# Substitutions in a minibinder against a DinB-like domain-containing protein

The binder covers a mostly helical surface of a bacterial DinB-like domain-containing protein, where aromatic and aliphatic side chains lie among charged ones. All structures and binding changes described here come from a computational model of the interface, and none is measured.

Target sequence: MGDQSDIDISPYKHAVLDMFCWMIEEAFDGDEQSLMANLKNIREEDWTALPPGGGRSIADILEHIGWCKWMYQDYAFGTASLRGYQPPLIPADGARTRPNNELIQWLREGHNKWLASVRVLKADGELERIRLTNWGEHLPTQTIIRIMIAHDYYHAGEINHLRSLLQRTDHWEYESSPGNGSMDSDAS

Starting binder, 65 residues: MDEFRRKIVERIAKIEDPVNKIMARSGFKYFDMIMDELERDGEISPAAADQVLKRLDDLFKELFG

Folding the sequences together gives this model.
């Protein structure tokens, strides 16, 4: 009587890997808590505005996120050859010259390369394999993946807060807000 | 009513760290969809589904606990 349950079980060699790939995508461009969802309704002047007292603009935060995706991919899965920000990403004088649409495209490219590296893994046992990080630690693959998923959510919250301060509106009412339904859908 | 699914949802609701809570919810959503399809199609028995969900709960304690 338990024979059908035993016969019907297929071993999920990569079930956790599949879950992580789903989670990677959802943190990046999924629901209202995702990174890309929190980039909606950013006005042109918001991208480079600094918070009171200094800190990083939304554009600075996106550049950081994208660079982390390239660095984590290179150290965990590549040759560990990248060193900090490369000159083409940050000008020698520190001035930002990258248009916002190119920044977003570059961010997506880094994300897609990171995700592709995880998708190459074929079995959940590979998640225990120790890999190098760009700050010198050796961590299990699953820990590195978890950090990168958390990183998108963490900075999405940071961006949400900055956007709310700059626009003087509460973006946390997105799910059920009667006044926050995309009446003004200017994505520029 | 799936007892293990309920236990996992209750555990997720108790996670204090907001980022860990969101991540656990995302991972559970994936498995909940897949397990529903497998059960509906007769591809997995309820006992086998319980074993998978038990392993998922253990993993979530380790990763997001």
């Amino acid at each position: 009587m338990g024979d059908q349950s035993d016969i019907d079980i297929s071993p999920y060699k990569h079930a956790v890997l599949d879950m992580f790939c789903w989670m990677i995508e959802e943190a990046f461009d999924g629901d209202e808590q995702s990174l890309m969802a929190n980039l909606k309704n950013i006005r042109e002047e918001d991208w480079t505005a600094l918070p009171p007292g200094g800190g990083r603009s939304i554009a600075d935060i996106l550049e950081h996120i994208g660079w982390c995706k390239w660095m984590y991919q290179d150290y965990a899965f590549g040759t560990a050859s990248l060193r900090g920000y490369q000159p083409p990403l940050i000008p020698a004088d520190g001035a930002r010259t990258r248009p916002n649409n190119e920044l977003i495209q570059w961010l997506r490219e880094g994300h897609n390369k990171w995700l592709a590296s995880v998708r190459v893994l074929k079995a959940d046992g590979e998640l225990e394999r120790i890999r190098l990080t760009n700050w010198g630690e050796h961590l299990p693959t699953q820990t590195i993946i978890r950090i990168m998923i958390a990183h998108d959510y963490y900075h999405a919250g940071e961006i949400n807060h900055l956007r709310s301060l700059l626009q003087r509106t509460d973006h946390w009412e997105y799910e059920s807000s009667p006044g926050n339904g995309s009446m003004d859908s200017d994505a520029s | 009513m799936d007892e293990f699914r309920r236990k996992i949802v209750e555990r997720i609701a108790k996670i204090e760290d907001p980022v860990n809570k969101i991540m656990a919810r995302s991972g559970f959503k994936y498995f909940d969809m897949i397990m529903d399809e497998l059960e509906r199609d007769g591809e997995i028995s309820p006992a086998a589904a319980d074993q998978v969900l038990k392993r998922l709960d253990d993993l979530f304690k380790e990763l997001f606990g």

Target residues are labelled as such throughout; all other residues, and all substitutions, belong to the binder. At the start, binder helix 2 lies across target M19, W22, A150 and Y153, while helix 3 meets target V16, M19, F20 and R146. Each mutant is built on the running best and compared with it.

## Helices 2 and 3 around target W22 and R146

The first mutant is S26Q+F64Y. S26, in helix 2, makes a backbone hydrogen bond with target W22 and also hydrogen bonds to target E26; F64, in helix 3, rests against target R146. Predicted target engagement is greatly reduced relative to the running best. Q26 touches target W22 without the serine's hydrogen bonds, whereas Y64 still meets target R146. Glutamine may be too long for the site, although neither substitution is tested alone.

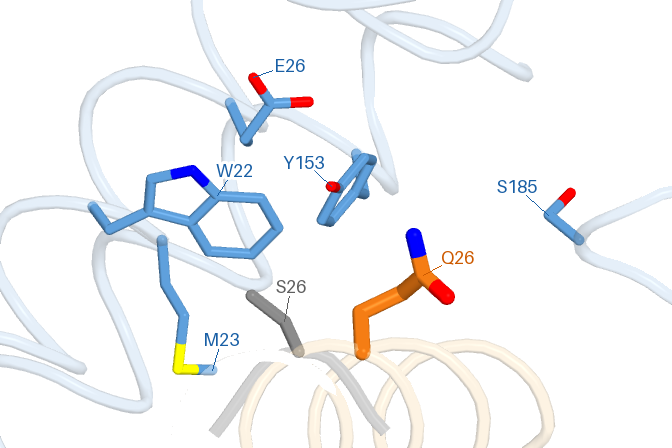
S26Q near target W22, M23, E26 and Y153, with the old side chain in gray, the new one in orange and target residues in blue. These views use one predicted model apiece and draw its polar contacts as dashes; the discussion ignores those that don't recur across predictions.

R25Q+F64W alters R25, a helix 2 residue with no persistent target contact, and F64, which lies against target R146. Benchmarked against the running best, it ranks about equally for predicted binding and is not retained. Neither new residue engages the target steadily, suggesting that the contact at position 64 is dispensable.

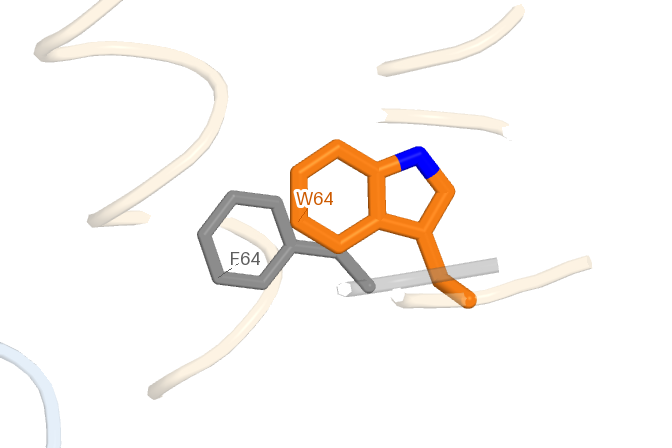
F64W, with the old binder overlaid on the new pose and no target residue near enough to draw.

In E43V+L63I, loop residue E43 starts without a stable contact, while L63 of helix 3 sits against target F20 and R146. If this pair is engineered into the binder, the target is expected to find it a far looser partner. The mutant cannot be placed reliably on the target. Isoleucine branches nearer the backbone and may fit less well than leucine, but the loop substitution could also contribute.

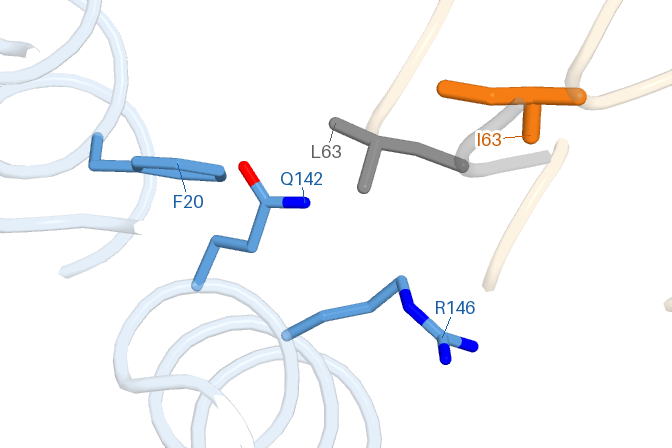
L63I overlaid on the earlier design's pose, beside target F20, Q142 and R146.

S26A+L63K replaces the serine bonded to target W22 and E26 and the leucine touching target F20 and R146. Should both substitutions be made, recognition is predicted to deteriorate sharply. No dependable binding mode emerges. Alanine lacks the serine hydroxyl, and lysine would bring positive charge close to target R146; either could explain the loss.

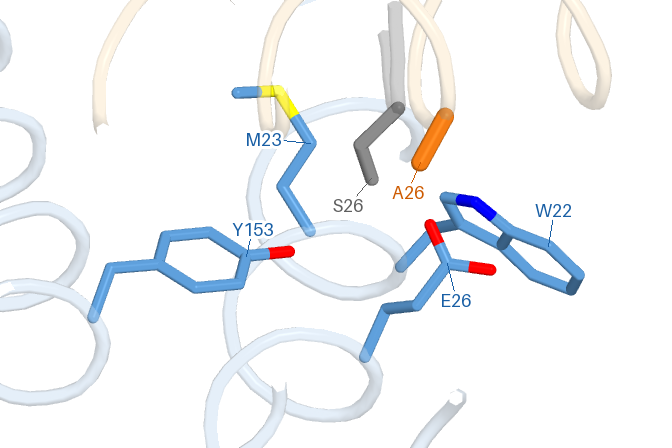
S26A overlaid on the earlier design's pose, with target W22, M23, E26 and Y153.

K29L+L56Y affects both helices. K29 of helix 2 leans on target W22 and forms a salt bridge with target E26, while L56 of helix 3 grazes target M19. The computed result is a probable large loss in affinity, with the binder's placement unresolved. Removing the charge pair or burying a tyrosine hydroxyl may be responsible.

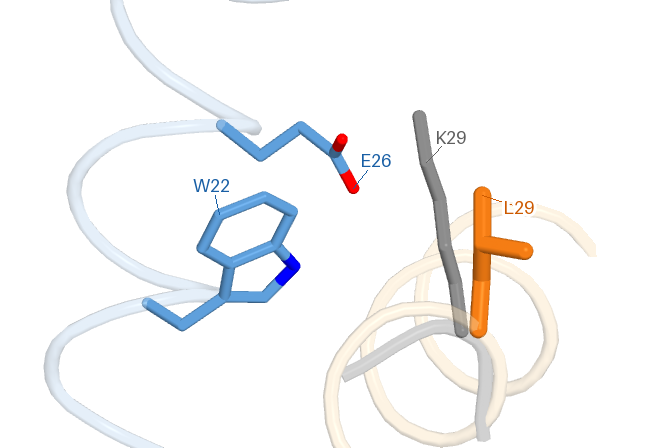
K29L overlaid on the earlier design's pose, near target W22 and E26.

L56F changes only the leucine at the fringe of target M19. In the model it appears binding-neutral, and it is not carried forward. F56 makes fuller contact with that methionine, without evident benefit. An aromatic ring is thus tolerated here, so the preceding loss more plausibly involves the tyrosine hydroxyl or K29L.

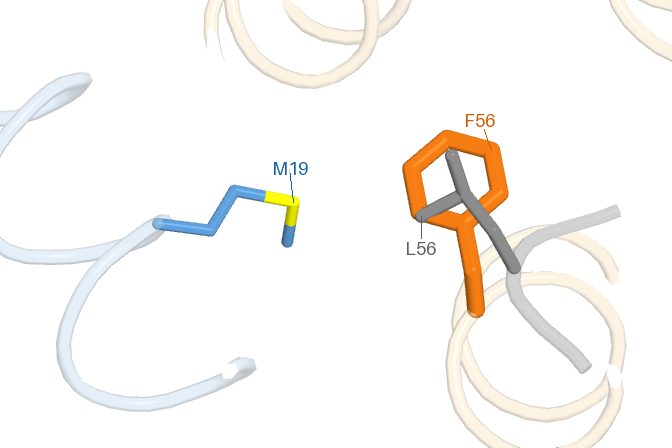
L56F beside target M19.

K29E+Y30F alters neighbours in helix 2: K29, which contacts target W22 and E26, and Y30, which covers target D18, M19 and W22. Modelled engagement falls far below that of the running best, and no trustworthy pose is found. Glutamate could be repelled by target E26, although the effect of removing the Y30 hydroxyl cannot be separated out.

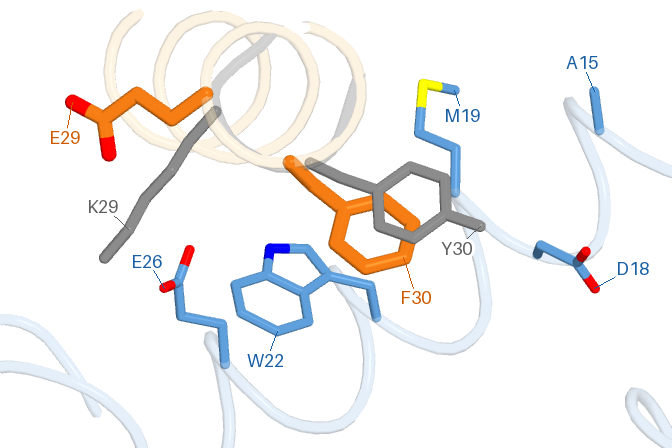
K29E+Y30F overlaid on the earlier design's pose, with target A15, D18, M19, W22 and E26.

M33K exchanges a helix 2 methionine that rests on target W22. Set against the running best, still the starting design, it ranks higher for predicted binding and takes its place. K33 has no steady partner on the target, but V19 now reaches target Y153 and L56 settles against target M19. Lysine may suit an exposed edge and let the binder seat differently; its own contacts do not explain the gain.

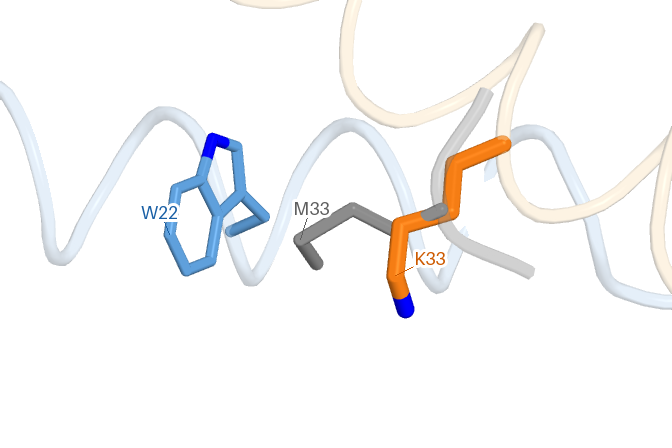
M33K beside target W22.

## The binder loop and the surface around target Y12 and V16

F31L shrinks a helix 2 side chain that spans target A15, V16 and M19. With this substitution, the target is predicted to find the binder an essentially unchanged partner, so F31 stays. L31 loses those contacts and the pose shifts, adding contact between binder M23 and target M23 and a salt bridge from K29 to target E26. Such gains may offset the missing ring.

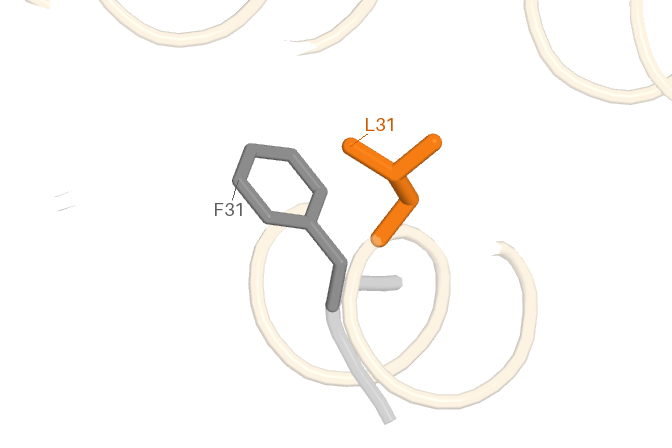
F31L, with the old binder overlaid on the new pose and no target residue within drawing distance.

E43F+F64M replaces the loop glutamate, now just brushing target Y12, and the phenylalanine against target R146. Should this pair be introduced, recognition is expected to worsen greatly. The complex is too uncertain for contacts to explain why. Position 64 accepts tryptophan, and both mutants with a hydrophobic residue at 43 fare badly, which tentatively implicates the loop.

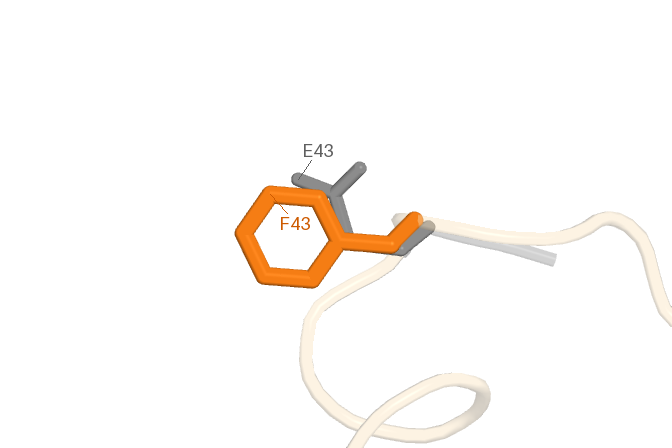
E43F overlaid on the earlier design's pose, with no target residue near enough to draw.

Q51A+L59V shortens two helix 3 side chains. Q51 has no consistent contact, and L59 at this stage touches target F20 and Q142. The model points to a gain in affinity, and both substitutions join M33K in the running best. A51 skims target I9, V59 sits against target V16 and F20, and the pose shifts, bringing K29 against target W22 and E26 while F31 leaves target A15 and M19. Smaller side chains may let helix 3 seat more comfortably, but neither can be credited alone.

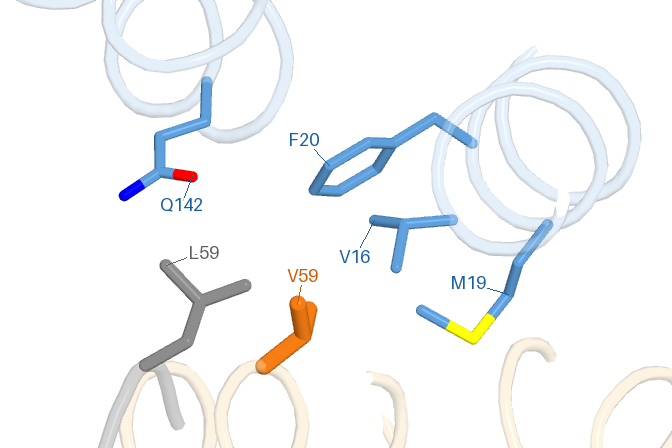
L59V among target V16, M19, F20 and Q142.

## Polar contacts at target E26 and D124

S26D+R55L changes S26, bonded to target W22 and E26, together with R55 of helix 3. That arginine lies against target V16, forms a salt bridge with target D124 and hydrogen bonds to the backbone of target K13. The pair appears to hurt predicted binding severely. D26 hydrogen bonds to target Y153 but sits near the like charge of target E26, and K29 loses its salt bridge to that glutamate. L55 keeps only the contact with target V16. Repulsion is a plausible cause, perhaps compounded by losing the arginine's polar contacts.

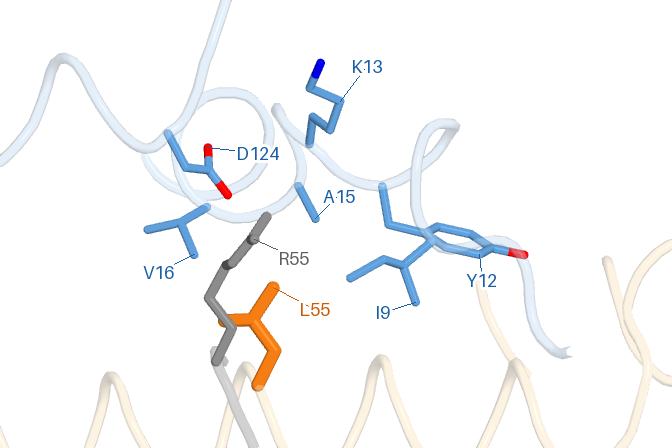
R55L with target Y12, K13, V16 and D124 among the surrounding residues.

R55Q replaces the same arginine, which engages target K13, V16 and D124, on its own. Computed engagement is comparable to the running best, which keeps R55. Q55 still touches target V16 and hydrogen bonds to target D124. The salt bridge therefore seems unnecessary when a neutral polar side chain can reach the same partner.

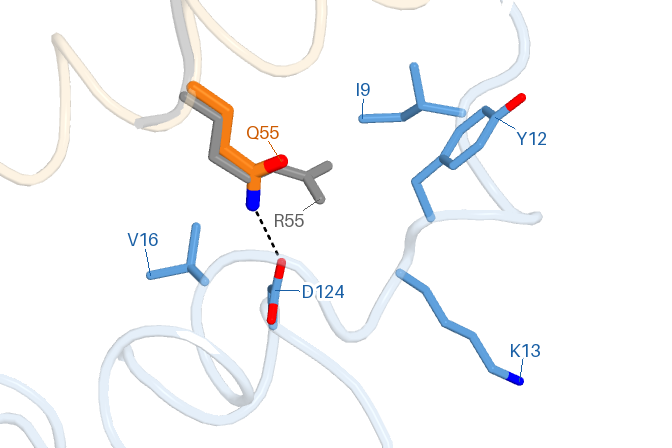
R55Q near target I9, Y12, K13, V16 and D124.

## The target's N-terminal loop

A48Q lengthens a helix 3 residue in marginal contact with target D8 and I9. It ranks about level with the running best for predicted binding and is not adopted. Q48 lies against target I7 and hydrogen bonds to the backbone of target D8. An exposed bond of this kind may offer little over bonding to water.

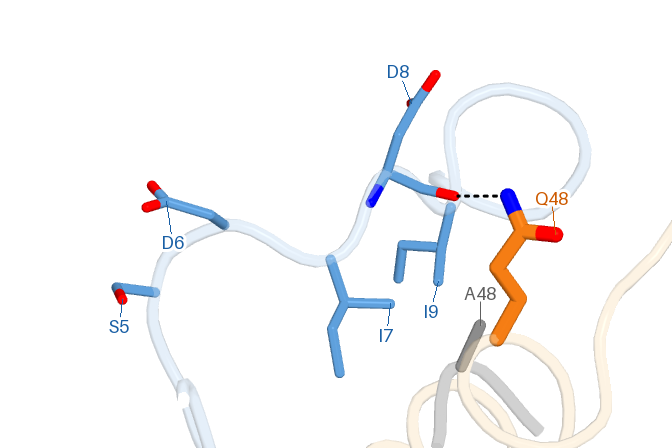
A48Q alongside target S5, D6, I7, D8 and I9.

S45Y+V52I enlarges loop residue S45, which has no lasting contact, and V52 of helix 3, which nestles against target I9 and Y12. If both are built in, the target is expected to find a looser partner. Y45 remains unengaged and I52 retains only target Y12; elsewhere, D41 loses a hydrogen bond to that tyrosine. Extra bulk may disturb the local fit, though other contacts are gained and the cause is not isolated.

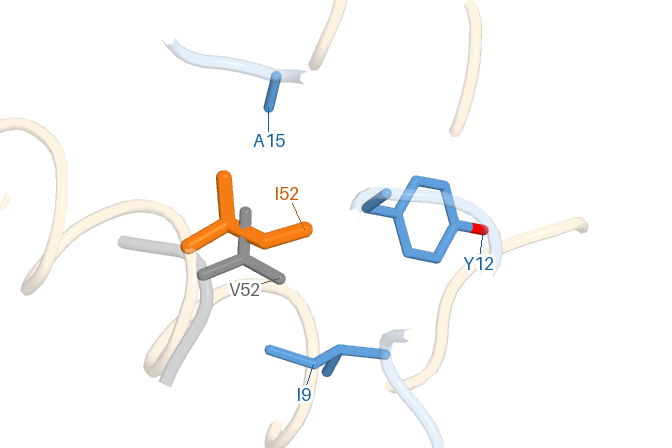
V52I beside target I9, Y12 and A15.

## The surroundings of target R146 and E26

N20D+K29R lies within helix 2. N20 has no regular contact, whereas K29 rests on target W22 and forms salt bridges with target E26 and D31. Should these substitutions be made, recognition is predicted to improve, and the mutant becomes the running best. D20 forms a salt bridge with target R146, R29 makes no steady contact, and S26 trades its hydrogen bonds for simple packing against target W22. V19 regains target Y153, and F31 regains target A15. The new charge pair is an attractive explanation, but N20D is not tested separately.

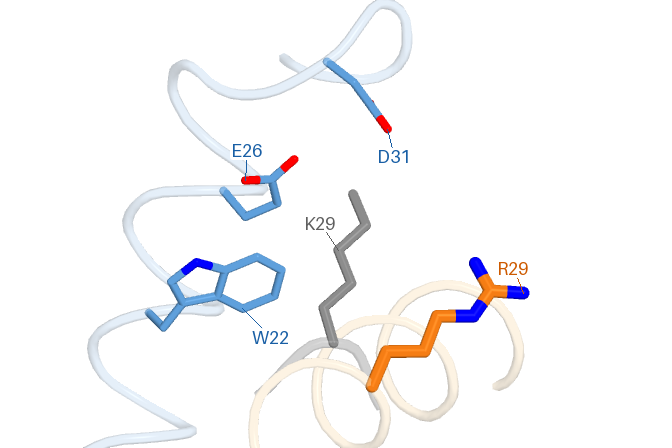
K29R near target W22, E26 and D31.

D20E+S26W extends the aspartate paired with target R146 and the serine lying against target W22. The computed reading is a probable steep loss in affinity, and the binder finds no well-defined position. Tryptophan may crowd a site suited to serine, and the longer acid may alter the salt bridge geometry.

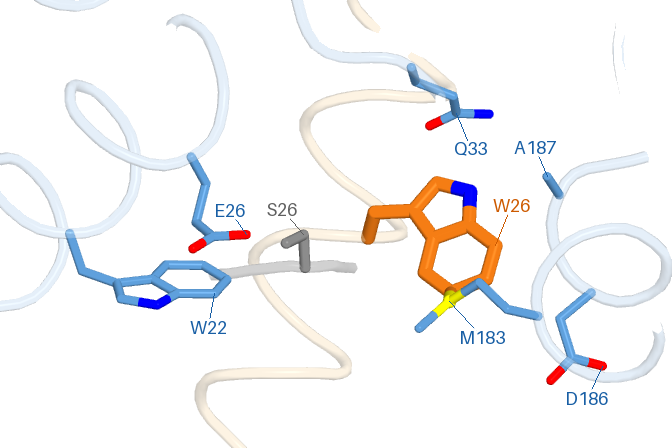
S26W overlaid on the earlier design's pose, with neighbours including target W22, E26 and Q33.

E62W replaces a helix 3 glutamate that only just reaches target Q142. It seems to hurt binding in the model and is not kept. W62 spreads over target Q142 and T143, and L63 gains a backbone hydrogen bond with target R146. These added contacts do not account for the decline; losing negative charge near that arginine is one possibility.

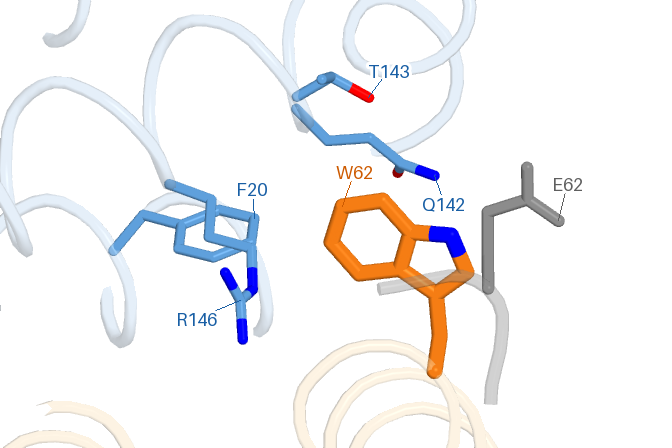
E62W near target F20, Q142, T143 and R146.

## The interface as a whole

The overall best design carries N20D+K29R+M33K+Q51A+L59V. Its predicted binding is far better than that of the start, and its interface is modelled with confidence.

Final binder: MDEFRRKIVERIAKIEDPVDKIMARSGFRYFDKIMDELERDGEISPAAADAVLKRLDDVFKELFG

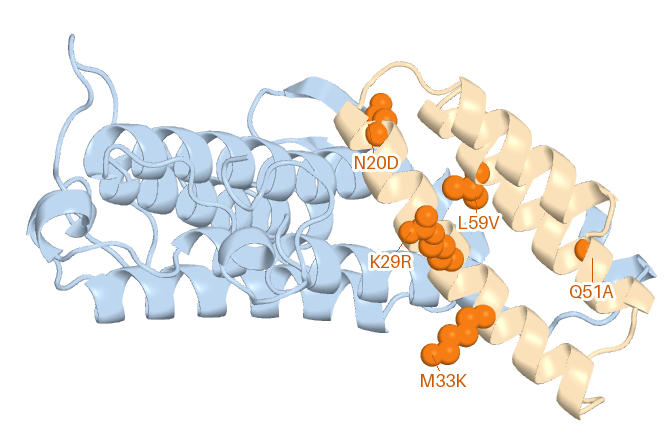
The final complex, with the target in pale blue, the binder in pale orange and side chains that differ from the start as orange spheres.

The predictions favor a broad hydrophobic face built from helices 2 and 3. Binder V19 and M23 cover the region around target A150, while Y30, F31, L56, V59, F60 and L63 cover target V16, M19, F20 and W22. L38, I44, A47 and V52 meet the target loop bearing I7, I9 and Y12. Several of these positions are never varied, so their importance is inferred from contacts alone.

Around this face, the predictions favor lysine at 33, the compact combination of alanine at 51 and valine at 59, and aspartate at 20, facing target R146, together with arginine at 29. Position 55 accepts either arginine or glutamine opposite target D124. Serine at 26, glutamate at 43 and leucine at 63 are the safest choices, although the evidence comes only from paired substitutions.

The predictions argue against acidic side chains facing target E26, bulk at 26, hydrophobic residues at 43, lysine at 63 and tryptophan at 62, with only the last tested alone. Larger side chains at 48, 56 and 62 add contact without improving predicted binding, so this target appears to reward close fit and complementary charge more than extra contact.